Q: The target is the putative RelE-like toxin protein from Escherichia coli: MRYQVKFREDALKEWQKLDKAIQQQFAKKLKKCCDNPHIPSAKLRGIKDCYKIKLRASGFRLVYQVIDEQLIIAVVAVGKRERSDVYNLASERMR

The starting minibinder is: DDEDEEGEGDKGELSRIMKEFEKIKKSLGPKQYKKAKKIIQKMAMEVFMKSGGSYETKKHFEYMDANDALIIIFLNNSEAAKLALKEIKKLQ

A: All structures and binding outcomes here are computed predictions, not measurements.

Q: What does L75G do to the binder?

A: Predicted binding is weaker. Leu75, in the binder's fourth helix, rests against target Val5, Ala27 and Leu30 and makes a backbone hydrogen bond to Arg2. With glycine, the binder cannot be placed reliably. Removing the side chain probably empties a hydrophobic patch and may loosen the helix. The starting design remains the parent sequence.

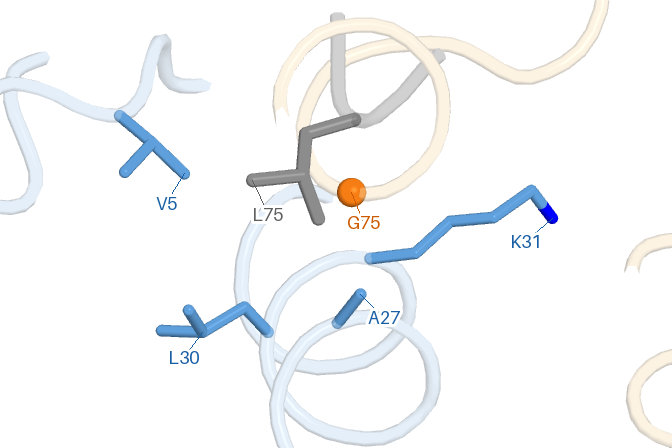
L75G is shown near target Val5, Ala27, Leu30 and Lys31, with the old side chain gray, the new residue orange and target residues blue. Here and below, any dashes link polar atoms that lie close in one sampled model; the text goes by what most predictions agree on, which may be fewer bonds.

Q: What about E8L, in the binder's opening loop?

A: This mutant outperforms the parent sequence in silico, so E8L is kept. Glu8 only grazes target Gln25, and Leu8 only grazes target Lys28. Binder Asn76 gains packing against target Val5, but these small changes do not clearly explain the result.

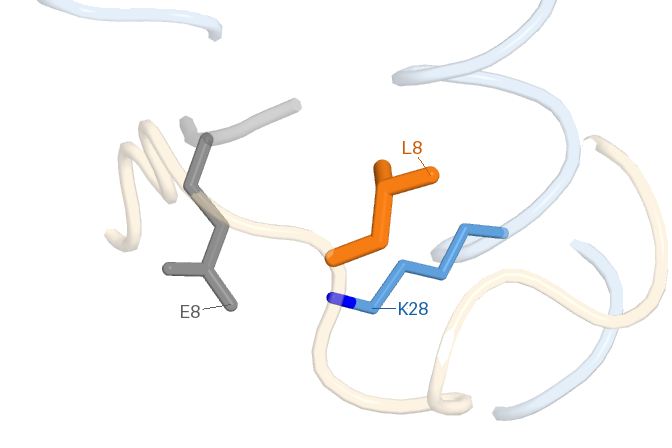
E8L is shown near target Lys28, with the old binder laid onto the new pose.

Q: How do Y55W and I71L fare together?

A: Predicted binding is reduced, and neither is kept. Binder Tyr55, in a loop, lies against target Arg8 and Ala74, while Ile71, in the fourth helix, brushes target Trp15, Gln23 and Ala27. The mutant has no dependable bound arrangement. Tryptophan may be too bulky, or leucine poorly shaped for its site, but their effects cannot be separated.

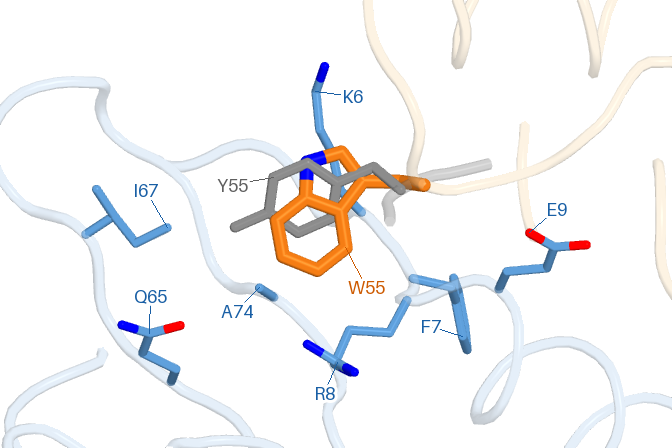
Y55W is shown among target residues including Lys6, Phe7, Arg8 and Ala74.

Q: And F48Y with H60D?

A: Predicted binding is essentially unchanged, so the parent sequence stays. In the binder's second helix, Tyr48 keeps the packing of Phe48 against target Lys6 and adds backbone-involving hydrogen bonds with Lys6 and Phe7. In the third helix, His60 hydrogen-bonds to target Glu9 and touches Leu12. Asp60 retains the leucine contact but puts a negative charge beside that glutamate. A gain and a penalty may be cancelling.

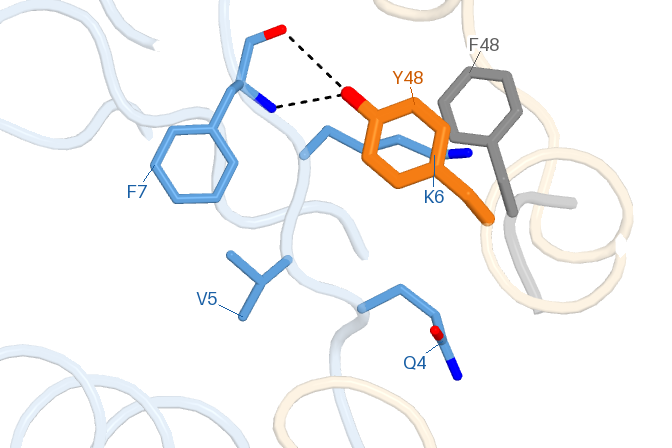
F48Y is shown beside target Gln4, Val5, Lys6 and Phe7.

Q: What happens with H60R?

A: The mutant is inferior by the score and is set aside. Binder Arg60 replaces histidine's hydrogen bond to target Glu9 with a salt bridge and hydrogen-bonds to Gln16, but it also approaches the target's positive Lys13. The binder shifts, and its Asn76 stops packing against target Gln4. Arginine's length and that repulsion plausibly outweigh the salt bridge.

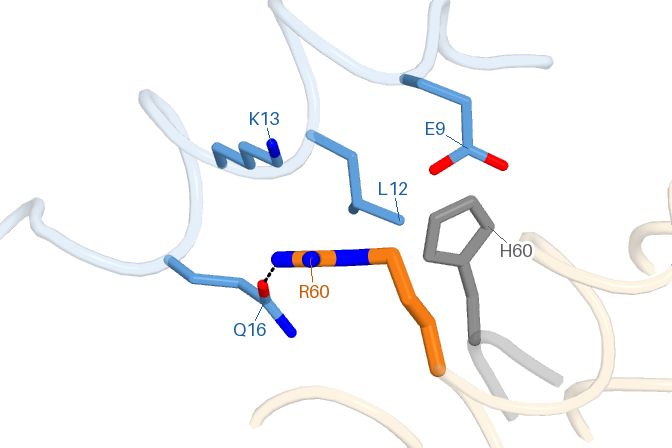
H60R is shown with target Glu9, Leu12, Lys13 and Gln16.

Q: And F48Y on its own?

A: Predicted binding is stronger, and F48Y joins E8L in the parent sequence. Tyr48 again preserves the ring's packing while adding hydrogen bonds with target Lys6 and the Phe7 backbone, and binder Asn76 gains a backbone hydrogen bond to target Gln4. A hydroxyl seems well suited to the polar backbone of this target strand. The comparison also suggests that H60D offsets this benefit in the double mutant.

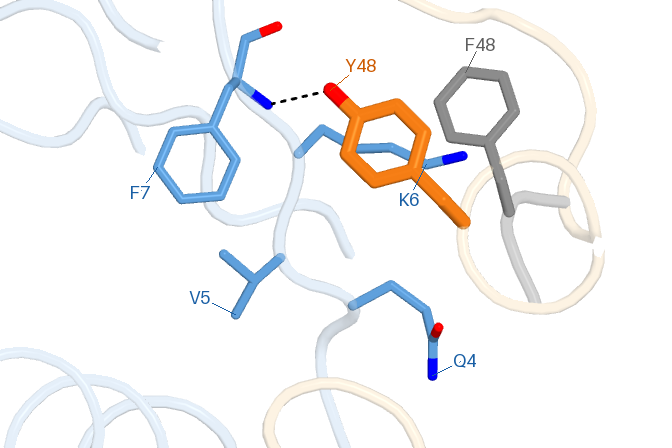
F48Y is shown alongside target Gln4, Val5, Lys6 and Phe7.

Q: What comes of D2E plus S15T?

A: Predicted binding is slightly improved, and both carry forward. Binder position 2, in the opening loop, has no consistent target partner with either acid. In the first helix, Ser15 also has none, whereas Thr15 just reaches target Lys28. That is a thin explanation, and neither mutation can take the credit alone.

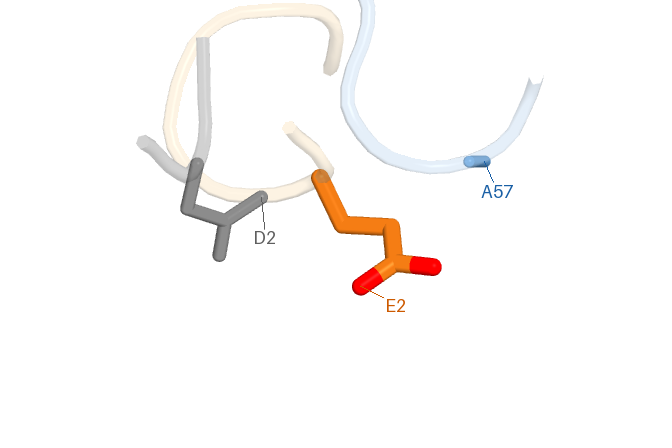
D2E is shown with target Ala57, the old binder overlaid on the new pose.

Q: How does M49Y, in the second helix, compare?

A: It is about level by the score and is not kept. Methionine and tyrosine both merely skim target Lys6, so the ring seems to find little to do. Elsewhere, the binder's opening loop picks up contacts, while its Ser51 loses those with target Gln4 and Lys6.

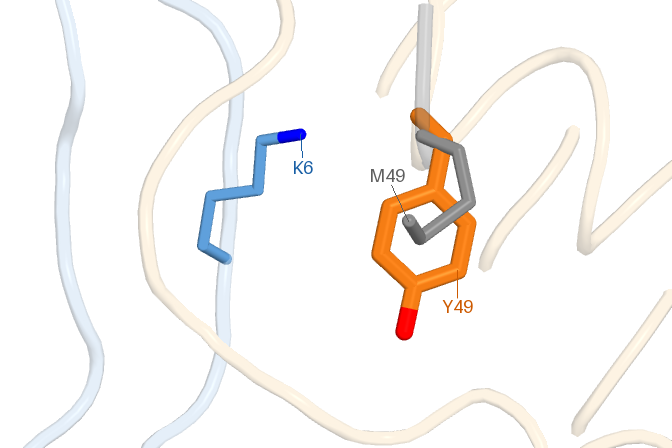
M49Y is shown next to target Lys6.

Q: What about E56L together with F74W?

A: Predicted binding is far stronger, and both enter the parent sequence. Binder Glu56, in a loop, has no lasting target contact, but Leu56 settles against target Leu12. In the fourth helix, Trp74 keeps the packing and backbone hydrogen bond that Phe74 makes with target Lys31 and extends over Ala27 and Lys28. Binder Ile72 also gains contact with target Phe7, though His60 loses target Leu12. Both mutations plausibly bury more nonpolar surface, with the larger ring covering the lysines' hydrocarbon stems, but their separate shares are unknown.

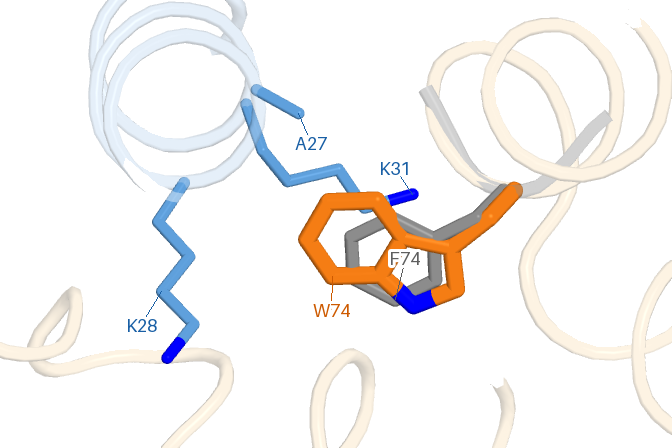
F74W is shown with target Ala27, Lys28 and Lys31.

Q: What is the effect of D68R, also in the fourth helix?

A: This mutant underperforms in silico, so Asp68 stays. The aspartate hydrogen-bonds to target Gln23. Arginine does too, and adds packing as well as hydrogen bonds to the target backbone at Gln16 and Leu18, so the local contacts do not explain the decline. Binder Asn67 does lose touch with target Lys20, and extra positive charge may suit this lysine-rich face poorly.

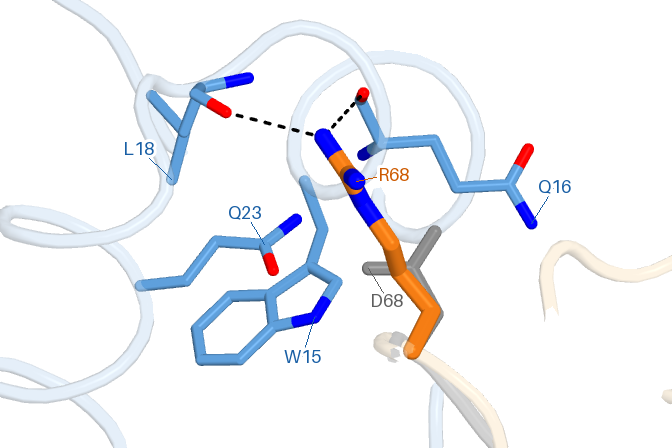
D68R is shown near target Trp15, Gln16, Leu18 and Gln23.

Q: And S78Q, in the fifth helix?

A: Predicted binding is about the same, and the parent sequence stands. Both side chains hydrogen-bond to target Lys31. The longer glutamine also leans against it, apparently adding little to what serine provides.

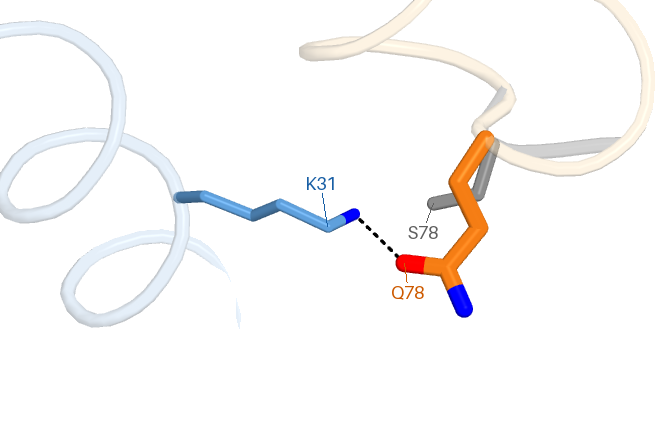
S78Q is shown beside target Lys31.

Q: How does the T15N and N67D mutant do?

A: It roughly ties with the parent sequence in silico, and neither mutation is retained. Binder Asn15 hydrogen-bonds to target Lys28, as Thr15 now does in the parent sequence. In the fourth helix, Asp67 sits against target Lys20 just as Asn67 does, without forming a salt bridge. These preserved contacts fit the similar outcome.

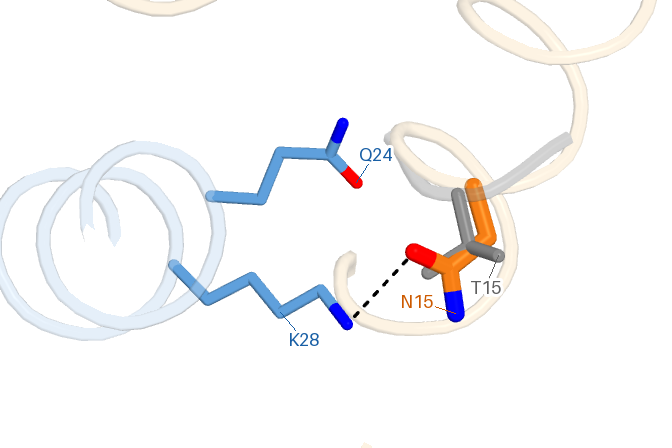
T15N is shown with target Gln24 and Lys28.

Q: What does E3Y do?

A: It leaves predicted binding virtually unchanged and is not adopted. Binder Glu3 forms a salt bridge with target Arg56, while Tyr3 finds no stable partner. Other residues in the opening loop make new contacts, including Glu5 with the backbone of target Arg56, so the loop may be flexible enough to compensate.

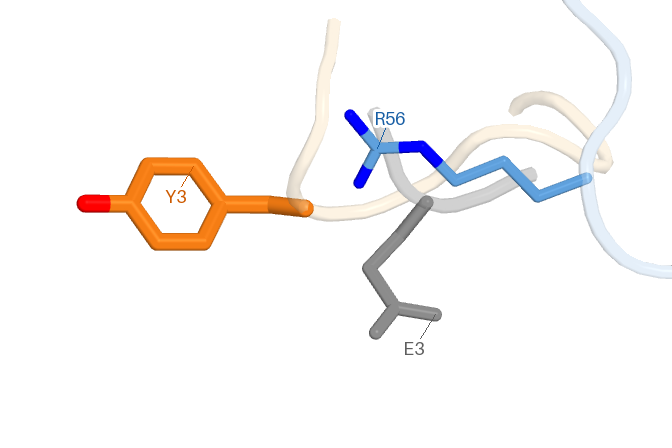
E3Y is shown with target Arg56.

Q: And T15W?

A: Predicted binding is weaker, so Thr15 stays. The binder's new tryptophan gives up the hydrogen bond to target Lys28 and hardly reaches Gln24. Binder Glu6 and Leu14 also lose their packing against that lysine, and Glu22 loses its salt bridge to target Lys20. The bulky ring probably fits poorly where a small polar group can bond.

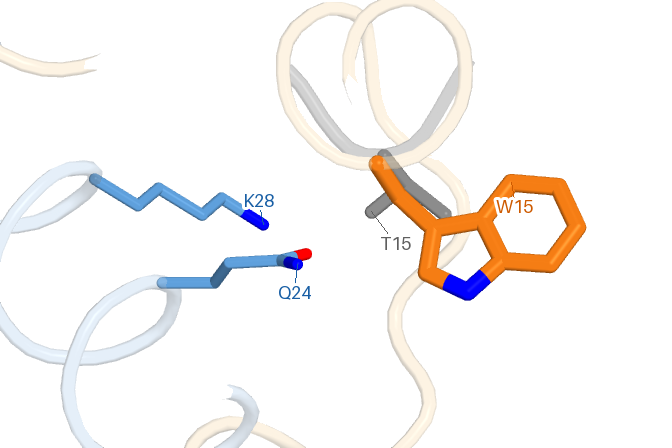
T15W is shown near target Gln24 and Lys28.

Q: Which design is best overall?

A: The mutant carrying D2E, E8L, S15T, F48Y, E56L and F74W is far superior to the start by the score, and its interface is predicted with confidence. Its sequence is: DEEDEEGLGDKGELTRIMKEFEKIKKSLGPKQYKKAKKIIQKMAMEVYMKSGGSYLTKKHFEYMDANDALIIIWLNNSEAAKLALKEIKKLQ

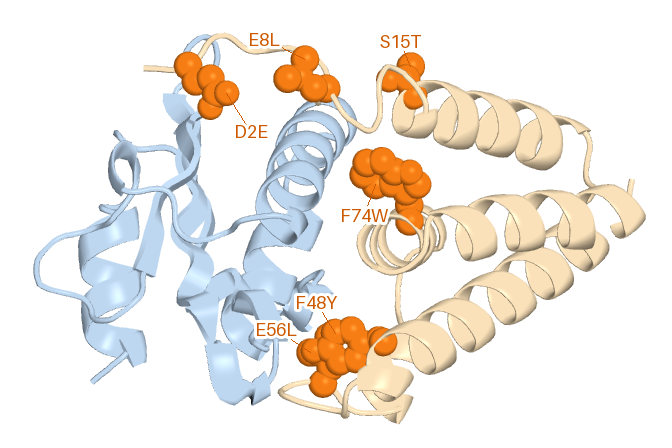
The whole final complex is shown with the target pale blue, the binder pale orange and side chains that differ from the start as orange spheres.

Q: What does this target want from a binder?

A: The predictions favor a hydrophobic center. Binder Leu75 covers target Val5, Phe7, Ala27 and Leu30, supported by binder Ile72. The largest gain comes from pairing a broad aromatic at binder position 74, across target Ala27, Lys28 and Lys31, with leucine at binder position 56, against target Leu12.

Around that center, they favor hydrogen bonds to the target's strand backbone from binder Tyr48 and Asn76, with Tyr55 packed nearby. Modestly sized polar residues suit the rim: binder His60 facing target Glu9, Asp68 facing target Gln23, and Thr15 facing target Lys28.

They disfavor glycine at binder position 75, arginine at 60 or 68, tryptophan at 15, the Y55W and I71L pair, and probably aspartate at 60. The mutations tried at binder positions 3, 49 and 78 make little predicted difference.